Mutating an antibody Fv against a YceI family protein

The antibody covers a surface made mostly of the target's β-strands, with a few loop residues alongside. Arginines and glutamates lie there among threonines and small nonpolar side chains, so the surface offers charges, hydrogen-bond partners and patches for hydrophobic packing.

The target is a YceI family protein from the Terrabacteria group: MKRMSTTQLDTMTMLELPLRTGRWAADPAHSAVLFSIRHLGLAKVRGRFDRFEAALAVGPTMAETRVEATIDLDSIDTNNADRDAHLRSTDFFSTEIHPTMRFVSTEISGAEGDWRLFGEITLNGVTRPIAFGVEFNGREEFPGQNRYHAGFSATGVLRRSEFGIDFGMLPLSADKLALGDEVKIELDLEFVEPQGDTEN

The starting Fv has these heavy and light variable domains: VH: QVQLTESGPGLVAPSQSLSITCTVSGFSVEMDIMHWVRQPPGKGLEWLVVIYITDYKDYNSALKSRLSISKDNSKSQVFLKMNSLQTDDTAMYYCARGYPMEYWGQGTTLTVSS VL: DIELTQSPATLSVTPGDSVSLSCRASQSVGKYLHWYQQKSHESPRLLIKYATESLSGIPSRFSGSGSGTDFTLSINSVETEDFGMYFCQQNVSEVLTFGGGTKLEIK

Computed backbone of the complex, before any changes:
């Protein structure tokens, strides 16, 4: 482990998150927003959203740290053009009316890379609480860039019925549906350090 | 010590445009959610617009076509612009920070009158 | 848009009285309902967030309750400094809205 300069230590949040204060933005080239849902209670239909923005506003404390994300729902990609078109329709996302899915954090709890991220997700014009389990994967400086990159893995679950999205919720057996209610969300996010402050 | 201070033209003629500035200190404008809220004399609060940390924006439905919000982190400022002013746009205009709005400026009065 | 209806519009009380202020939403807002105080010639002050959570520095005589569509701000033993306007506010939908307010005034 290399020693950090005194100046770097002065700008970093406490040991719980070794990142300098400021607005870190997700690098979409090295980040992924994924989801899956059960079909017939058997296999998972998997997809991704190719266009999104996410911000990690690192404050002096974790209580002052904020996370936001905005996902362009038109960018849905399940590797099936007909399914993707249907998902954009009023049977599902209604992207012409509600073009985004948004997350705004309300609380971060836990410690040392094992956190719970609580917040509000807005989808189909409806806002509901959601929580993510979050793992900090570290920070690294890519040679020649003079900026840190920070990696996070996060998982959460939403129930699409809470957002008025109930297409395919046909009972097959006692507790199985043709298309499941739970949507598992998996995030792999690489955030880029803000440009350095002038310490004058 | 978080501080927000609004400044604006005070008096504007009908049909003109409004530009109000919120100057902040004690935090960076890109680190939290910022709002504009107005209050007509003797009346309640009316939320106008929000800019999120991601720069996503939401607007009061009735005023969306006349409103814009922006920020300049290097100047520690948030801007409200409103077009086509009418006399019923006369109000105290506040900027506020947070979700919900924990920090408020002192407000600046706008009067729209011939 | 979610409409918030506050009642009563005016509440006249004597210091020491305990009071309840009502906020009703036109559709469920879950717990995403916040309360603000505004004294004469002052900016609004956030008192209660998420229906029940008091901010640091808010006197313990203020408390919030409710969820869904019906919310209450309670002031136990009103003090002279409590007179002013009280607003509820929701942030469930894309468009944030305030209630019309309740004026708390001396009897």
């Amino acid at each position: 482990m290399k020693r950090m300069s005194t100046t770097q230590l002065d700008t970093m949040t406490m040991l719980e998150l070794p990142l300098r204060t400021g607005r870190w933005a997700a690098d979409p080239a090295h980040s992924a927003v994924l989801f899956s849902i059960r079909h017939l209670g058997l296999a998972k239909v998997r997809g991704r959203f190719d266009r999104f923005e996410a911000a990690l506003a690192v404050g002096p404390t974790m209580a002052e740290t904020r996370v936001e994300a905005t996902i362009d729902l038109d960018s849905i990609d399940t590797n099936n053009a007909d399914r993707d078109a249907h998902l954009r329709s009023t049977d599902f996302f209604s992207t012409e009316i509600h073009p985004t899915m948004r997350f705004v954090s309300t609380e971060i709890s836990g410690a040392e890379g094992d956190w719970r991220l609580f917040g509000e997700i807005t989808l189909n014009g409806v806002t509901r609480p959601i929580a993510f389990g979050v793992e900090f994967n570290g920070r690294e400086e890519f040679p020649g860039q003079n900026r840190y990159h920070a990696g996070f893995s996060a998982t959460g679950v939403l129930r699409r019925s809470e957002f008025g999205i109930d297409f395919g919720m046909l009972p097959l057996s006692a507790d199985k549906l043709a298309l499941g209610d739970e949507v598992k969300i998996e995030l792999d996010l690489e955030f880029v350090e803000p440009q350095g402050d002038t310490e004058n | 010590q978080v501080q927000l201070t609004e400044s604006g033209p005070g008096l504007v003629a009908p049909s003109q445009s409004l530009s109000i500035t919120c100057t902040v200190s004690g935090f960076s404008v890109e680190m939290d959610i910022m709002h504009w809220v107005r209050q007509p004399p003797g009346k309640g609060l009316e939320w106008l617009v929000v800019i999120y940390i991601t720069d996503y924006k939401d607007y009061n439905s009735a005023l969306k076509s006349r409103l814009s919000i922006s920020k300049d982190n290097s100047k520690s400022q948030v801007f409200l612009k409103m077009n086509s002013l009418q006399t019923d746009d006369t109000a105290m205009y506040y900027c506020a920070r947070g979700y919900p709005m924990e920090y408020w400026g002192q407000g600046t009065t706008l009067t729209v009158s011939s | 848009d979610i409409e918030l209806t506050q009642s009563p519009a005016t509440l006249s009380v004597t210091p020491g009285d305990s009071v309840s202020l009502s906020c009703r939403a036109s559709q469920s807002v879950g717990k995403y309902l916040h309360w603000y105080q505004q004294k004469s010639h002052e900016s609004p002050r956030l008192l209660i967030k998420y229906a029940t959570e008091s901010l640091s520095g808010i006197p313990s005589r203020f408390s919030g309750s409710g969820s869904g569509t019906d919310f209450t701000l309670s002031i136990n033993s009103v003090e002279t400094e409590d007179f002013g306007m009280y607003f509820c506010q929701q942030n469930v939908s894309e468009v944030l809205t305030f209630g019309g307010g309740t004026k708390l005034e001396i009897k």

Residues are numbered sequentially along each chain, not by an antibody scheme. All structures and binding outcomes here are computed predictions, untested by experiment. Each variant is compared with the parent, meaning the best design up to that point.

With light-chain E94A, in CDR-L3, predicted binding drops. The glutamate only grazes target H98 and R102, and alanine keeps just the faint contact with R102. Heavy-chain Y52 also loses its packing against target V104. An acid near an arginine and a histidine may help even without close contact, and a methyl group cannot replace it. The parent keeps its glutamate.

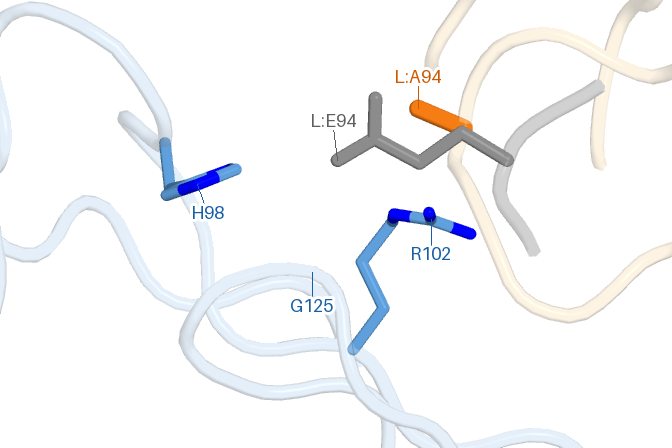
Light-chain E94A near target H98, R102 and G125, with the old side chain gray, the new one orange and target residues blue. These views use one predicted model apiece and draw its polar contacts as dashes; the description keeps to bonds found in a majority of the models.

As a variant of the parent, light-chain Y32R in CDR-L1 is a weaker binder in the model. The tyrosine rests against target E120 and P129. Arginine forms a salt bridge with E120 and touches T127, but leaves P129. A salt bridge must pay for the water it displaces, and this one apparently does not make up for the tyrosine, which stays.

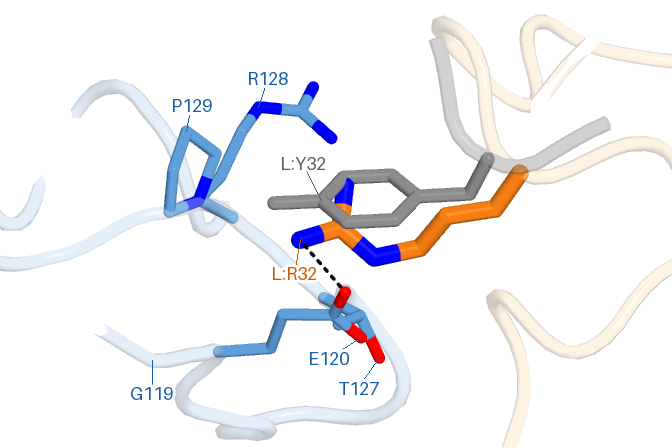
Light-chain Y32R with target E120, T127, R128 and P129.

Once heavy-chain I53R is introduced into CDR-H2, the Fv is predicted to bind far more loosely. The isoleucine packs against target R23, A57, R66 and E68, while its backbone hydrogen-bonds to R23 and E68. The variant has no reliable pose, so its contacts are unknown. A long, positive side chain plausibly fits badly between two target arginines. The mutation is discarded.

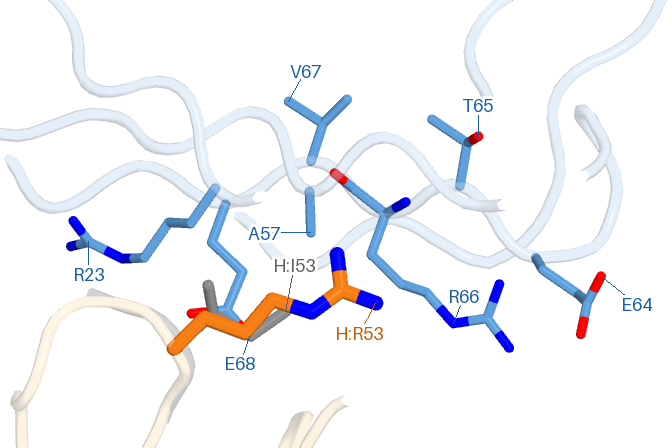
Heavy-chain I53R overlaid on the parent's pose, with target R23, A57, R66 and E68.

The light-chain L55M variant, in CDR-L2, is expected to bind about as tightly as the parent. Neither leucine nor methionine makes lasting contact with the target, so a similar result is unsurprising. Heavy-chain I53 loses its contact with target A57 at no evident cost. The parent is unchanged.

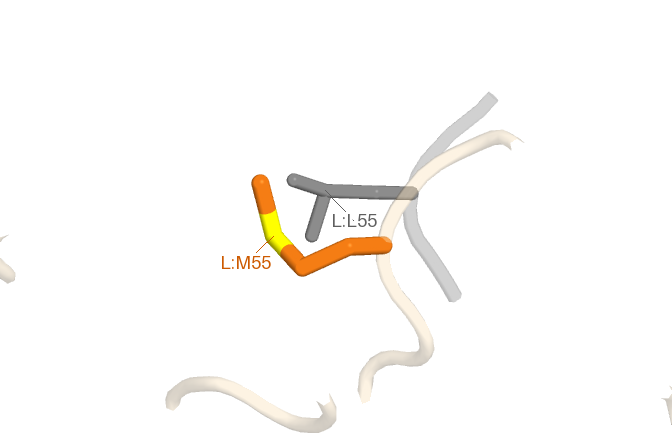
Light-chain L55M, with no target residue near enough to be drawn.

Heavy-chain Y56S, in CDR-H2, brings a predicted gain in affinity. The tyrosine lies against target T70, T100 and R102. Serine gives up T100, still packs against T70, and hydrogen-bonds to both T70 and R102. A short side chain seems to place its hydroxyl where these polar partners can use it.

Losing the ring may also let the Fv settle differently. Light-chain V92 gains packing and a backbone-to-backbone hydrogen bond with target T127, and light-chain E94 gains a hydrogen bond to target H98. This variant becomes the parent.

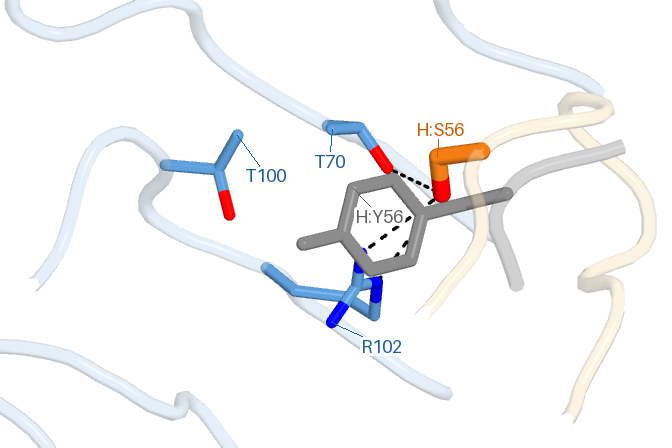
Heavy-chain Y56S with target T70, T100 and R102.

The light-chain Y32F variant probably binds less strongly, according to the model. In the new parent, this tyrosine packs against target E120, T127 and R128. Phenylalanine keeps all three and adds P129, so the contacts do not explain the loss. Together with the arginine result, it suggests that the position prefers a ring bearing a hydroxyl. Tyrosine is retained.

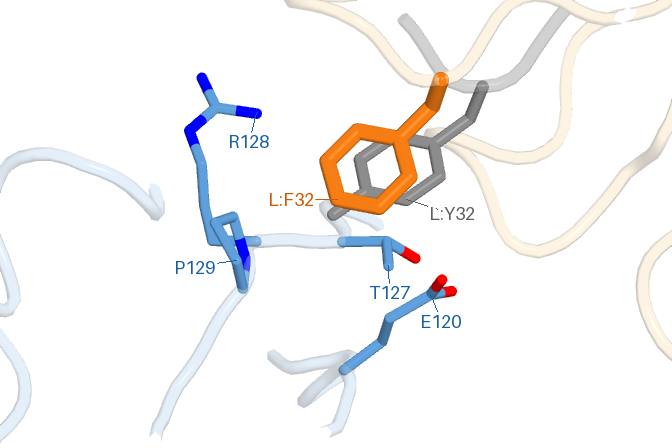
Light-chain Y32F with target E120, T127, R128 and P129.

Given light-chain V92Y, in CDR-L3, predicted binding stays roughly level. Valine packs against target T127 and hydrogen-bonds to it through the backbone. Tyrosine preserves these interactions and also reaches target V126. The position likely works mainly through its backbone, which both residues supply. The parent keeps valine.

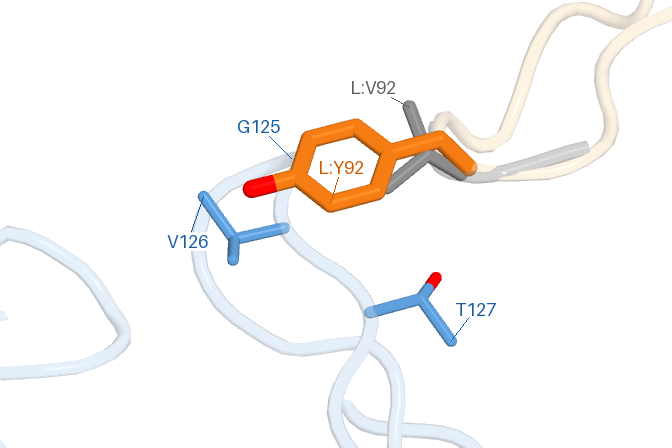
Light-chain V92Y with target G125, V126 and T127.

Compared with the parent, heavy-chain I53H is a much weaker predicted binder. As with arginine, no dependable pose emerges to compare with isoleucine's contacts at target R23, A57, R66 and E68. A flat, polar ring is presumably a poor substitute for a branched hydrocarbon lying against alanine and the carbon stems of charged residues. Isoleucine stays.

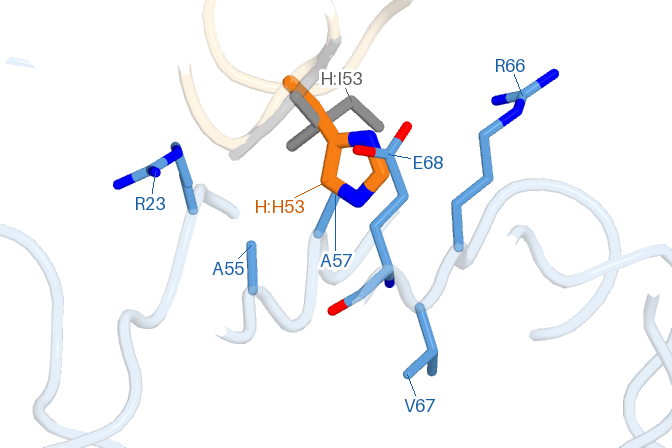
Heavy-chain I53H overlaid on the parent's pose, with target R23, A57, R66 and E68.

With heavy-chain M31L in CDR-H1, the modelled Fv binds the target much more loosely. Methionine lies across target G22, R23, A57 and V58, and leucine reaches only the first three. Light-chain E94 also loses its hydrogen bond to target H98 and its packing against T122. Both side chains are hydrophobic, so shape is the likely cause: the shorter, branched leucine may seat poorly and shift the whole Fv. Methionine is kept.

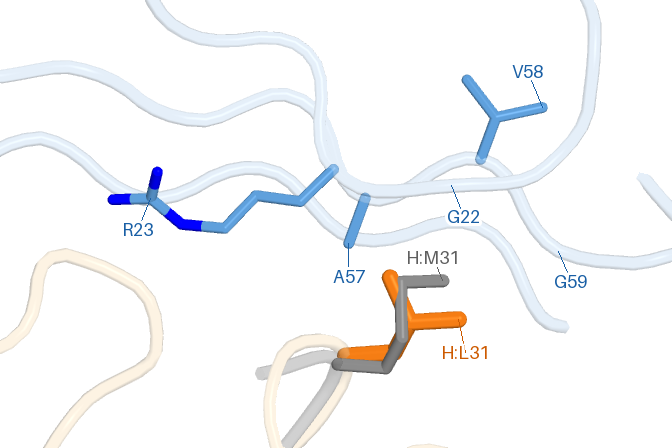
Heavy-chain M31L with target G22, R23, A57 and V58.

The heavy-chain Y52V variant, in CDR-H2, is computed to bind far less tightly than the parent. Tyrosine spans target E68, R102 and V104, whereas valine falls short of V104. Three other interactions disappear: heavy-chain I53 with target R23, the hydrogen bond from heavy-chain S56 to target T70, and light-chain Y32 with target T127. The ring appears to fill a space that supports the wider interface. The variant is set aside.

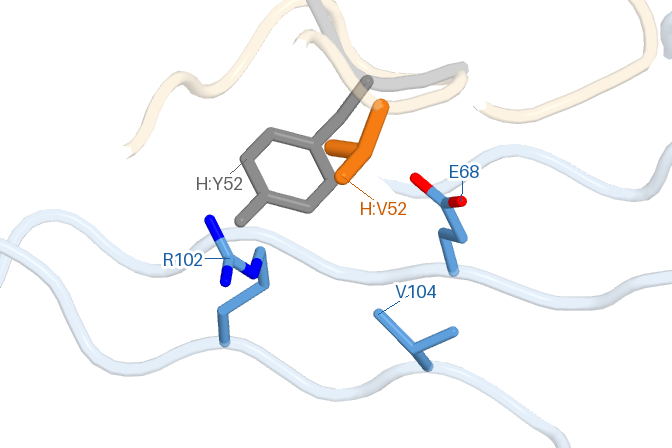
Heavy-chain Y52V with target E68, R102 and V104.

Heavy-chain I53V gives a loss in predicted affinity. Valine retains the backbone hydrogen bonds and packing with target R23 and E68, but no longer touches A57 or R66. The penalty is smaller than with arginine or histidine, which suggests that valine has suitable chemistry but is one carbon short. The parent keeps isoleucine.

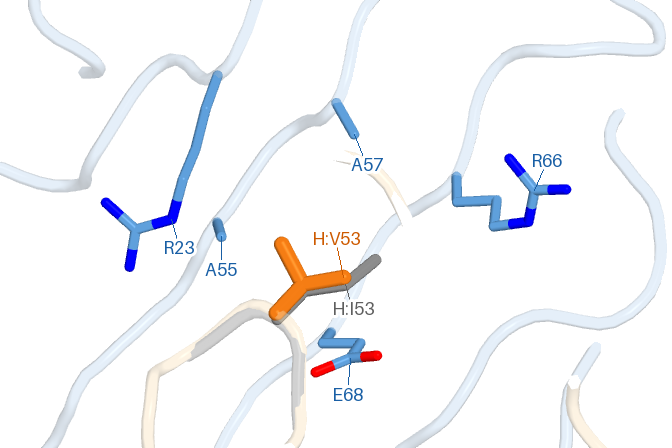
Heavy-chain I53V with target R23, A57, R66 and E68.

The heavy-chain Y52Q variant is expected to bind much less strongly. It yields no trustworthy pose, so nothing can be said of its own contacts. A flexible, polar amide would lack the broad face that tyrosine presents to target E68, R102 and V104. The mutation is not carried forward.

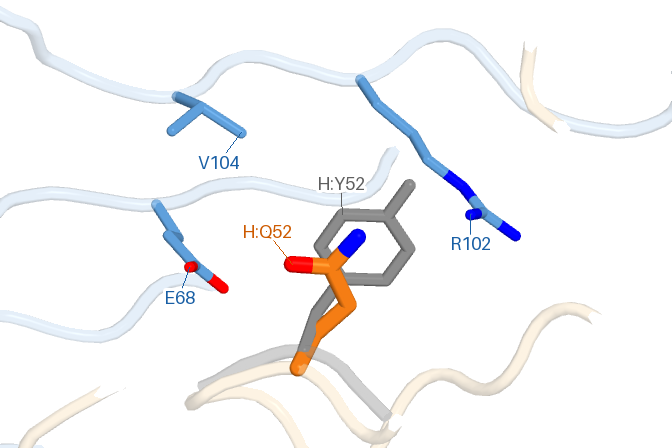
Heavy-chain Y52Q with target E68, R102 and V104.

Predicted binding falls with heavy-chain S56G. Glycine loses serine's hydrogen bonds to target T70 and R102 and only brushes R102. Heavy-chain T54 gains a hydrogen bond to target E68 but leaves E53, while light-chain Y32 picks up target P129 and light-chain E94 loses its bond to target H98. Serine's advantage therefore seems to involve its hydroxyl as well as its small size, although glycine's flexibility may also cost something. Serine remains.

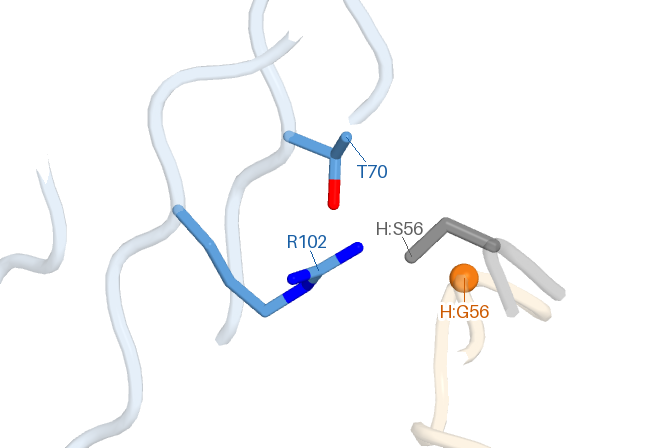
Heavy-chain S56G with target T70 and R102.

As a variant of the parent, heavy-chain Y52F is a stronger binder in the model. Phenylalanine packs against the same target residues as tyrosine: E68, R102 and V104. Light-chain S93 gains contact with target G125, while heavy-chain Y99 leaves target V104. These shifts do not clearly account for the improvement. The tyrosine hydroxyl has no evident hydrogen-bond partner on the target, so removing it may avoid the cost of burying a polar group. This variant becomes the parent.

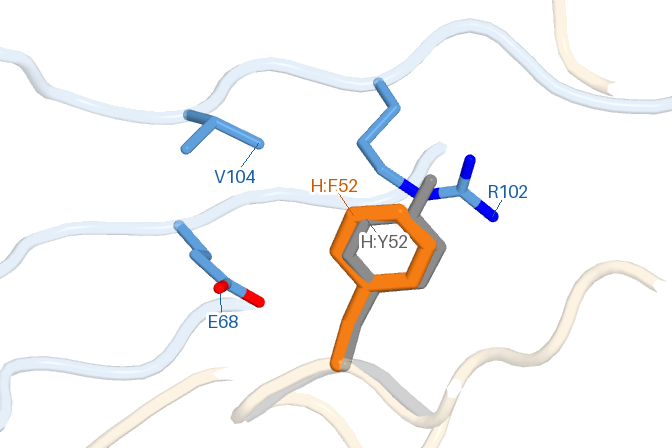
Heavy-chain Y52F with target E68, R102 and V104.

Once heavy-chain F52H is made, the Fv is predicted to bind far more loosely. Histidine hydrogen-bonds to target E68 and still packs against E68 and R102, but loses V104, which heavy-chain Y99 touches again. Heavy-chain I53 trades target A57 for A55, heavy-chain T54 loses its backbone bond to target E68, and light-chain S93 leaves target G125. The new hydrogen bond apparently cannot replace a larger, nonpolar ring. Phenylalanine stays.

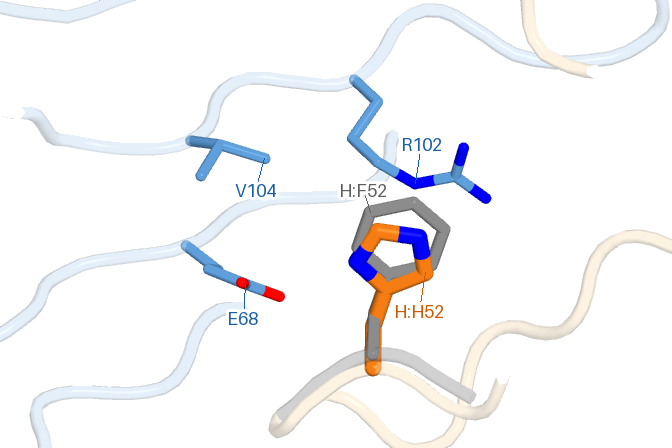
Heavy-chain F52H with target E68, R102 and V104.

The best design overall carries heavy-chain Y56S and Y52F. It has a confidently modelled interface and is predicted to bind far better than the starting Fv.

Its sequences are: VH: QVQLTESGPGLVAPSQSLSITCTVSGFSVEMDIMHWVRQPPGKGLEWLVVIFITDSKDYNSALKSRLSISKDNSKSQVFLKMNSLQTDDTAMYYCARGYPMEYWGQGTTLTVSS VL: DIELTQSPATLSVTPGDSVSLSCRASQSVGKYLHWYQQKSHESPRLLIKYATESLSGIPSRFSGSGSGTDFTLSINSVETEDFGMYFCQQNVSEVLTFGGGTKLEIK

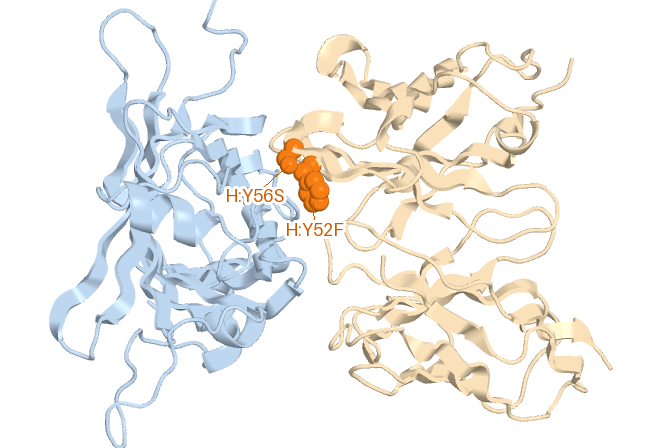
The whole final complex, with the target pale blue, the Fv pale orange and the side chains that differ from the start as orange spheres.

Against this target, the predictions favor closely fitted nonpolar side chains on the heavy chain. Position 31 wants methionine's reach across target G22, R23, A57 and V58. Position 53 wants isoleucine against target R23, A57, R66 and E68. Position 52 wants a six-membered aromatic ring over target E68, R102 and V104, with phenylalanine preferred. Heavy-chain position 56 instead does best with a small hydroxyl side chain beside target T70 and R102. In the final model, heavy-chain D32 and D58 also form salt bridges with target R66 and R102 respectively, though neither was varied.

On the light chain, the predictions favor tyrosine at position 32 beside target E120 and T127, and glutamate at position 94 near target H98. Light-chain position 92 holds target T127 through its backbone and accepts valine or tyrosine.

The changes to avoid are shorter aliphatic side chains at heavy-chain 31, 52 and 53, charged or strongly polar ones at 52 and 53, and glycine at 56. Although this surface carries many charges, a new salt bridge or hydrogen bond does not improve predicted binding where it comes at the expense of a well-fitted ring.